# Shaping a minibinder against PasA

The target is the PasA protein from Cellvibrio, possibly a single domain of it: MSISNFSLVNQKLAFAKTLCVLVGEASLSSSISNSALHLRQDALLSSCAFQLSLAFHFYLREIADRSYLKNSGAISSLDELVQSLTQSDNYPSEIIELRELASQSGSWLEQLLRYTQAARQSPRKEKEQKSFPQDNLILAVDITASEEQSLSLTLEVVEFWTEAFRAMVLRQRDTSAEF

The starting binder has 64 residues: MSEYEKELREAKEELDRALEELERVVKSGEDPDSPEYQERLAEAYMNVHDAVEDLAKVLVQYNQ

Predicted structure:
């Protein structure tokens, strides 16, 4: 029995929100060592980002469903969705907003996509980081602590991603149903 | 004894076990470039994700 993409988006967003609460509660449990607490929080935040990445994939498929694409289950990226919609001469406003967010440096969606893409890359490739020097004063010399790159997630960032994503989904769904 | 309290405890215990295994793998001192280590690490992370999802299901189901 298949669950709709609509329901899967709701489920994954609810999981992400619940995990944020769990992370906050775990930080109040002080009976374990600080290093063990830190590892647990990082794993839980990684799990939350994973749930958000799933929600995003299901949301792309939800948009494909609303647009009557024949095989929404084959959609696995924004580019694939845009390509399929372009071939159908169908350009829903949701896609325009998603493309703008994904391309806007520093947006919640750009950050989420960049994080989830980095998490899928080999650690060695990550050490060969791109050649654009940013604010090199920090350098965030993460090369020597590269195994801790996923440890840069904070509860505040993940909470922000979760709420921004939820708000966008609710707004786009409401707009698409209105006549 | 409520079904919620039983399910919650079981989910928390599963999560604790998955986190303990992840901690053992991370602190094992194995070669980070070893394909075998990377596979064990990935499996440990996926087990944590699964346990977290199970716990979240219990929490969402009984907080609706």
């Amino acid at each position: 029995m298949s669950i709709s993409n609509f329901s899967l988006v709701n489920q994954k967003l609810a999981f992400a929100k619940t995990l944020c609460v769990l992370v906050g509660e775990a930080s109040l449990s002080s009976s374990i060592s600080n290093s063990a607490l830190h590892l647990r929080q990082d794993a839980l935040l990684s799990s939350c980002a994973f749930q958000l990445s799933l929600a995003f994939h299901f949301y792309l498929r939800e948009i494909a469903d609303r647009s009557y694409l024949k095989n929404s289950g084959a959609i696995s990226s924004l580019d694939e969705l845009v390509q399929s919609l372009t071939q159908s001469d169908n350009y829903p406003s949701e896609i325009i907003e998603l493309r703008e967010l994904a391309s806007q440096s520093g947006s919640w969606l750009e950050q989420l996509l960049r994080y989830t893409q980095a998490a899928r890359q080999s650690p060695r490739k990550e050490k060969e980081q791109k050649s654009f020097p940013q604010d090199n004063l920090i350098l965030a010399v993460d090369i020597t602590a590269s195994e801790e790159q996923s440890l840069s997630l904070t509860l505040e960032v993940v909470e922000f991603w979760t709420e921004a994503f939820r708000a966008m989904v609710l707004r786009q769904r409401d707009t698409s149903a209105e006549f | 004894m409520s079904e919620y309290e039983k399910e919650l405890r079981e989910a928390k215990e599963e999560l604790d076990r998955a986190l303990e295994e992840l901690e053992r793998v991370v602190k094992s001192g194995e070669d980070p470039d070893s394909p075998e280590y990377q596979e064990r690490l990935a499996e440990a992370y996926m087990n944590v994700h699964d346990a977290v999802e199970d716990l979240a299901k219990v929490l969402v189901q009984y907080n609706q």

The site is largely helical. The binder's first helix meets target L39 and R40, while its second runs along target F15, T18, L19, S47 and F50. All structures and binding changes here are computed by a model that judges predicted interfaces, and none is measured. Each mutant is made from, and compared with, the best so far, called the working design.

## L41Y and K57Y

What do two tyrosines do in the second helix, where L41 has no stable partner and K57 lies against target F15? Predicted affinity is higher, and both are kept. Y41 reaches target S122 and P123, and Y57 stays on F15 as the binder shifts. Either ring may add useful packing.

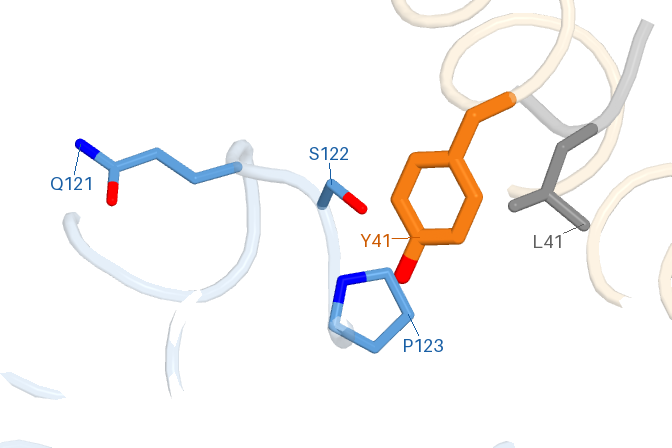
L41Y beside target Q121, S122 and P123, with the old side chain gray, the new one orange and target residues blue. Each close-up shows one of several predicted models, with close polar atoms joined by dashes; the description keeps to bonds found in a majority of the models.

## V52A

Binder V52, in the second helix, touches target L19 and S47. What happens when it shrinks? The mutant scores far above the working design and takes its place. A52 still meets target L19, while binder Q38, E53 and L55 gain contacts with target R124, Q51 and L22, respectively. A smaller side chain probably lets the helix settle more comfortably.

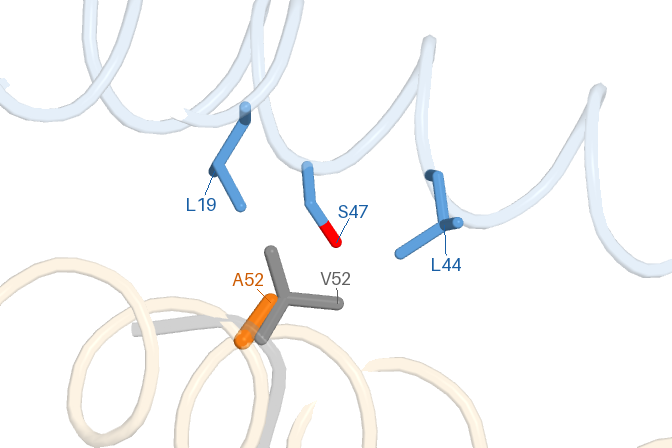
V52A with target L19, L44 and S47.

## L15F, E53W, A56M and V60A

Binder L15 touches target L44, and E53 pairs with target K12 while touching F15 and Q51. Binder A56 nestles among target F15, T18 and L19, with V60 also on F15. What comes of enlarging the first three and trimming the last? Predicted affinity is far lower, and no reliable pose emerges. Crowding is plausible, but no single replacement can be blamed.

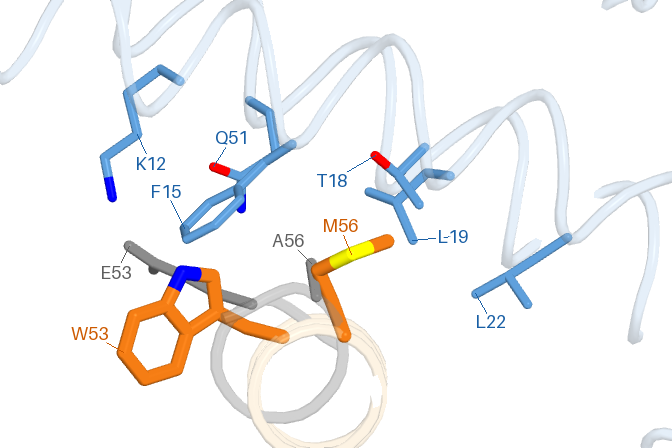
A56M and E53W among target K12, F15, T18, L19 and Q51.

## D33S and A52E

Binder loop residue D33 grazes target R124 and K125, and A52 rests on target L19. How do serine and glutamate fare there? They score far below the working design. S33 has no stable partner, while E52 hydrogen-bonds to target S47 and the L44 backbone. Binder L15 and Q38 lose contacts. Burying a large, charged group at 52 likely costs more than its bonds repay.

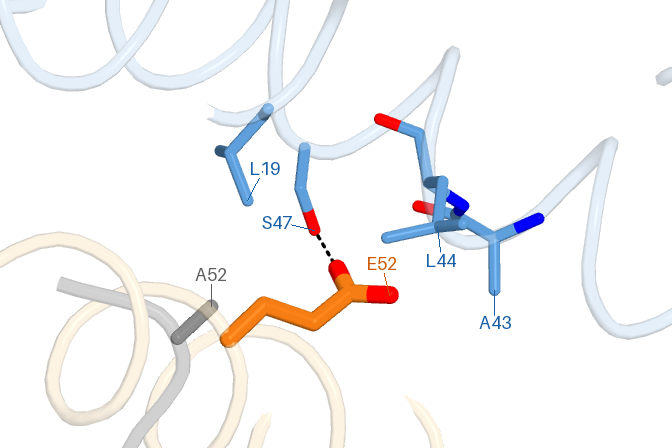
A52E with target L19, A43, L44 and S47.

## A56V and L59F

What does more hydrophobic bulk do where binder A56 meets target F15, T18 and L19, and binder L59 meets target T18 and L22? Predicted affinity is lower. Both new residues keep those partners, and contacts even appear elsewhere, so the contacts do not explain the drop. One or both may fit too tightly.

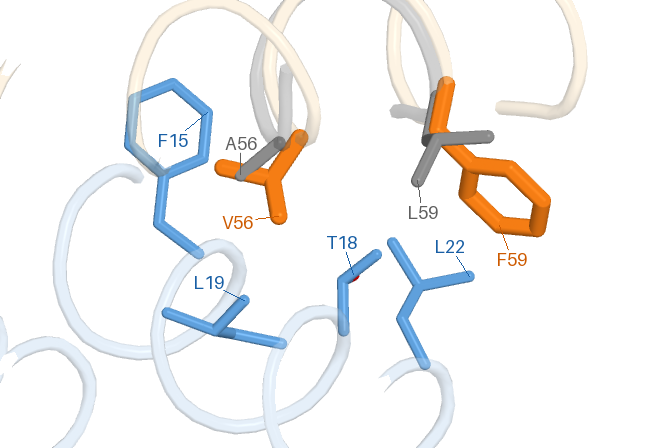
A56V and L59F against target F15, T18, L19 and L22.

## P35D, Q38K, Y45M and L59K

Along the second helix, P35 has no stable partner, Q38 hydrogen-bonds to target S122 and R124, Y45 touches target A43, and L59 touches target T18 and L22. What if all four change? The mutant scores above the working design, and all four carry forward. M45 keeps target A43 and K59 keeps T18, but neither D35 nor K38 holds the target, and binder Y41 leaves S122. Those losses leave the gain unexplained.

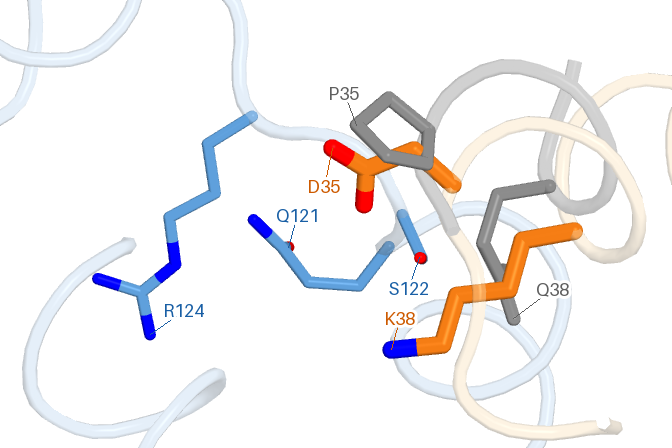
Q38K and P35D with target Q121, S122 and R124.

## L22I

Binder L22, in the first helix, only brushes target L39 and A43. Does its shape matter? Predicted affinity is about the same, so leucine stays. I22 makes no lasting contact, the pose shifts, and binder V26 reaches target L39. This position seems peripheral.

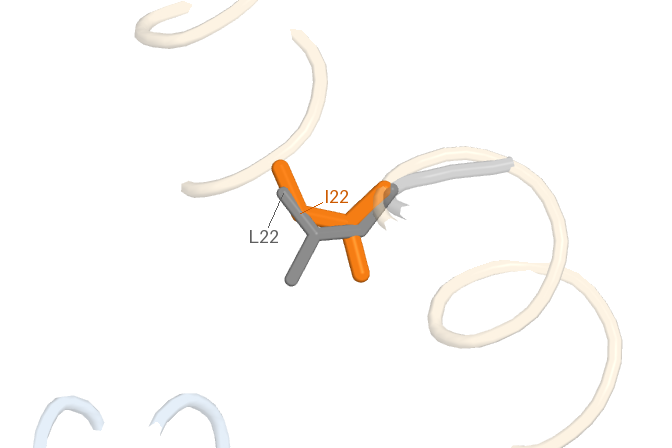
L22I, with the old binder laid onto the new pose and no target residue near enough to draw.

## A56S

How does a hydroxyl fare where binder A56 sits among target F15, T18 and L19? The mutant scores about level with the working design and is set aside. S56 keeps target F15 and T18 but loses L19. Serine is nearly as small as alanine, suggesting that size matters more here than mild polarity.

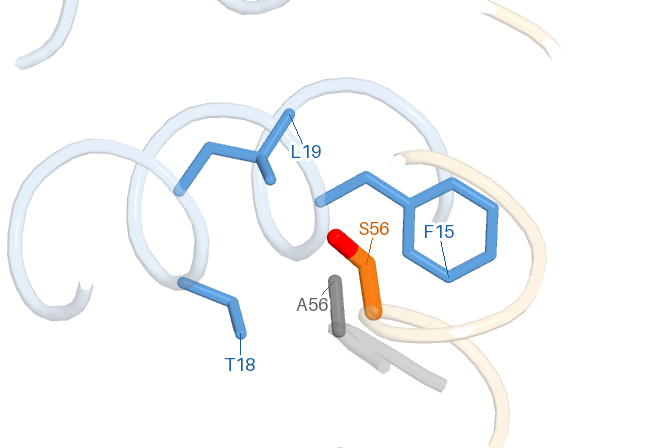
A56S with target F15, T18 and L19.

## L19F and K38I

Binder L19 leans on target R40, while K38 has no stable partner. What do phenylalanine and isoleucine bring? Predicted affinity hardly moves, and neither is kept. F19 touches target R40 and L44, I38 finds target P123, and binder L22 and V26 meet target L39. Binder L15 loses L44, so the ring may merely take over a neighbor's job.

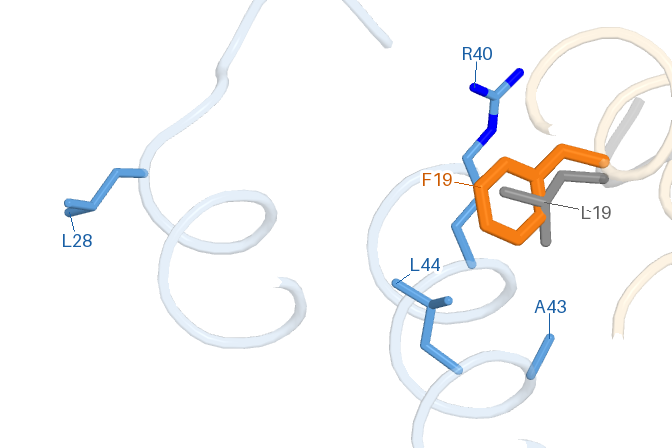
L19F with target L28, R40, A43 and L44.

## E53P and Y57L

Binder E53 forms a salt bridge with target K12, hydrogen-bonds to Q51 and shares target F15 with binder Y57. What follows when both are replaced? The mutant scores below the working design. P53 and L57 still touch F15, but the polar bonds vanish and binder M46 leaves target F50. Proline lacks a backbone amide hydrogen and may distort the helix, though losing the tyrosine could also matter.

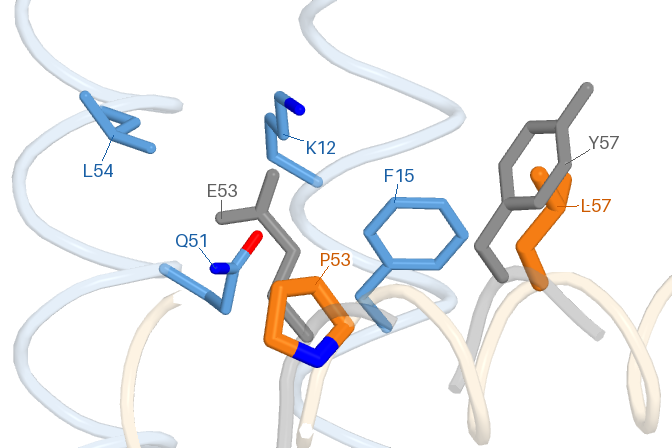
E53P and Y57L with target K12, F15, Q51 and L54.

## L15A, E20D, L22I and L55G

Binder L15 rests on target L44. More lightly, E20 brushes target R40, binder L22 brushes target L39 and A43, and L55 brushes target L22. How does replacing all four turn out? Predicted affinity is far lower. In a shifted pose, D20 pairs with target R40 and I22 touches L39, but A15 and G55 hold nothing. Stripping those two leucines probably removes support, and glycine may loosen the helix.

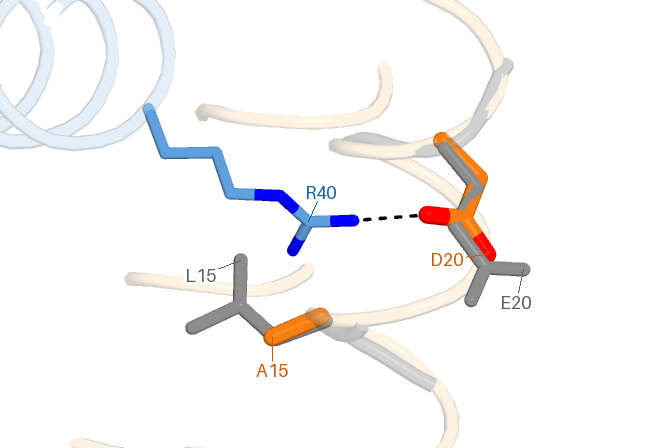
L15A and E20D near target R40, with the old binder laid onto the new pose.

## E14N

What about removing a charge at binder E14, a first-helix residue with no lasting target contact? The score is essentially unchanged, and glutamate stays. N14 finds no partner either, which probably explains the indifference.

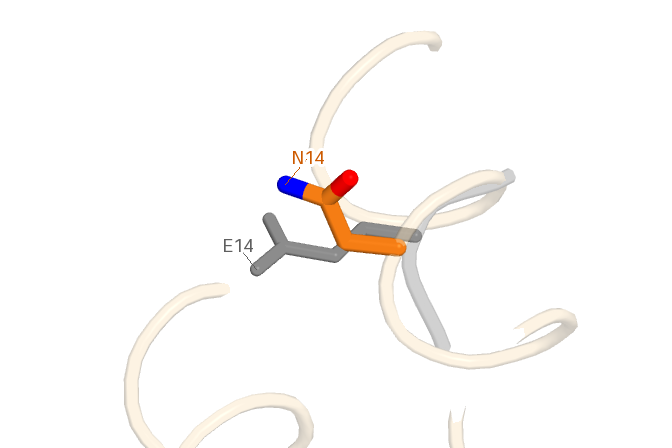
E14N, with no target residue close enough to draw.

## D16F, K38I, V48E and E53F

Binder D16 and E53 form salt bridges with target R40 and K12, and E53 also meets F15 and Q51. Binder K38 is unengaged, and V48 skims target A43 and S47. What does redistributing charge do? The mutant scores far below the working design. F16 and F53 lie on target R40 and F15 without the bridges, I38 touches target P123, and E48 hydrogen-bonds to target S47. Lost charge pairing, bulky rings or a partly buried glutamate could each contribute.

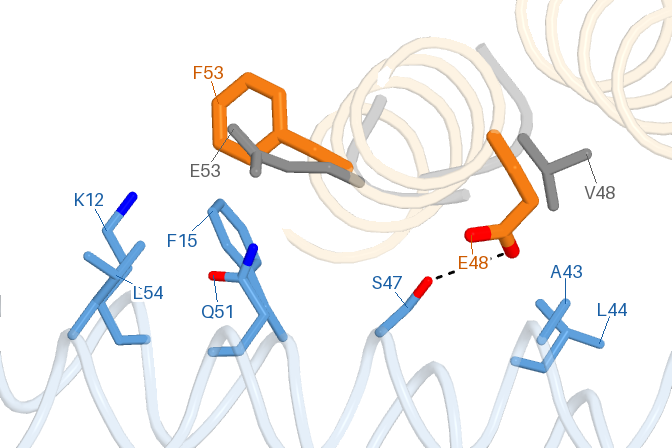
E53F and V48E with target K12, F15, A43, S47 and Q51.

## E39S and E53A

Binder E39 has no stable partner, whereas E53 engages target K12, F15 and Q51. What if both become small and neutral? Predicted affinity is about the same, and the working design stands. S39 stays unengaged, and A53 retains only target F15. The bonds to K12 and Q51 therefore look dispensable, perhaps because water competes well for these groups.

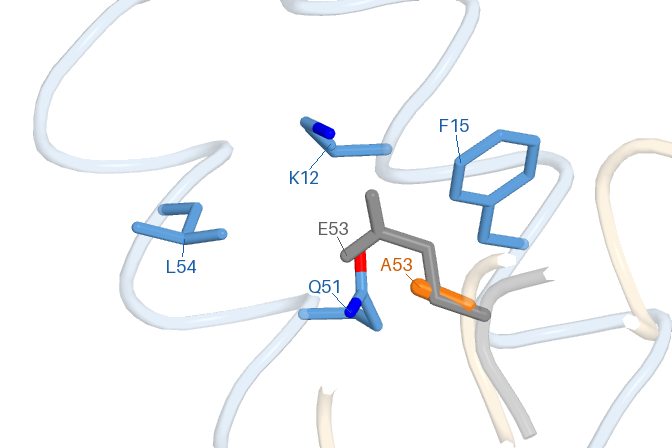
E53A with target K12, F15, Q51 and L54.

## M46I, E53I, A56V and V60W

Binder M46 touches target F50. Binder E53, A56 and V60 surround target F15, with E53 also bonding to K12 and Q51, and A56 touching T18 and L19. How does a more hydrophobic face do? It scores below the working design. The pose shifts, I53 and V56 stay on target F15, and W60 adds Q11. However, I46 loses F50, and binder A52 and K59 lose their partners. Branched or bulky side chains may displace the helix.

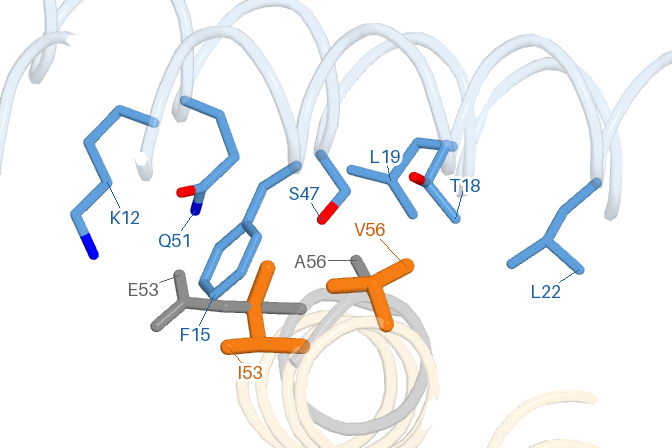
E53I and A56V with target K12, F15, T18, L19 and Q51.

## L15K, L19Y, E53K and A56E

Binder L15 and L19 touch target L44 and R40, E53 pairs with target K12, and A56 sits among target F15, T18 and L19. What do new charges and a tyrosine do? Predicted affinity is far lower, and the binder cannot be placed with confidence. K15 and E56 would put charge against hydrophobic surfaces, and K53 might repel target K12, but these causes cannot be separated.

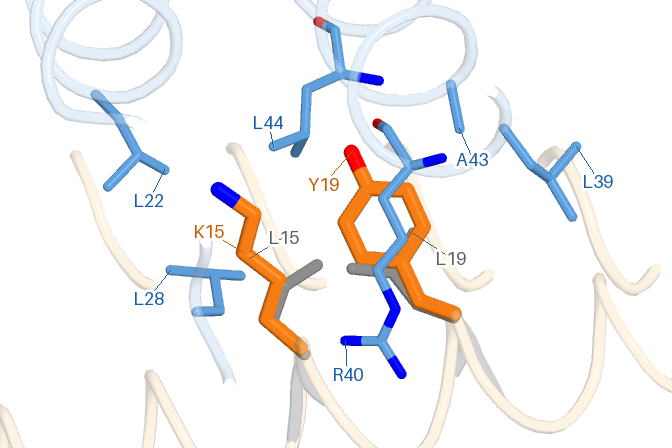
L19Y and L15K near target L39, R40, A43 and L44, with the mutant laid onto the earlier design's pose.

## What the predictions favor

The best design carries L41Y, K57Y, V52A, P35D, Q38K, Y45M and L59K. It scores far above the start and has a confidently predicted interface.

Its sequence is: MSEYEKELREAKEELDRALEELERVVKSGEDPDSDEYKERYAEAMMNVHDAAEDLAYVKVQYNQ

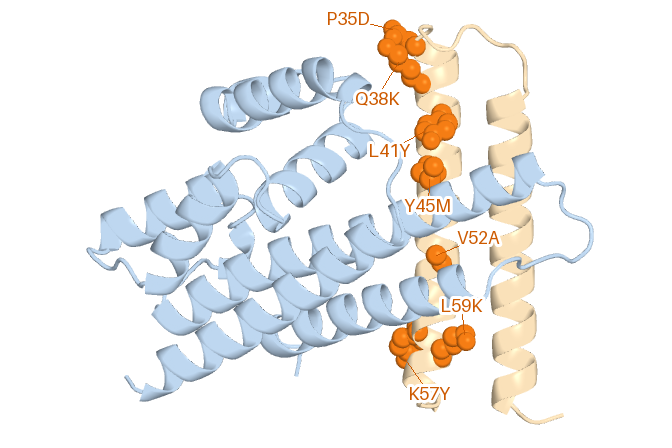
The final complex, with the target pale blue, the binder pale orange and side chains that differ from the start as orange spheres.

The predictions favor small side chains where the binder's second helix crosses target L19. Alanine at 52 is the clearest gain, and 56 accepts alanine or serine. Nearby, binder Y57 and V60 cover target F15, and 53 tolerates glutamate or alanine. Binder M45 and M46 supply hydrophobic contact with target A43 and F50, while H49, never varied, hydrogen-bonds to target S47. On the first helix, leucine at 15 meets target L44, aspartate at 16 pairs with target R40, and leucine or phenylalanine at 19 lies against that arginine.

The warnings are less certain because they come from combined replacements. The predictions suggest avoiding bulk or charge at binder 52 and 56, loss of leucine at 15, and proline or glycine within the second helix's binding stretch.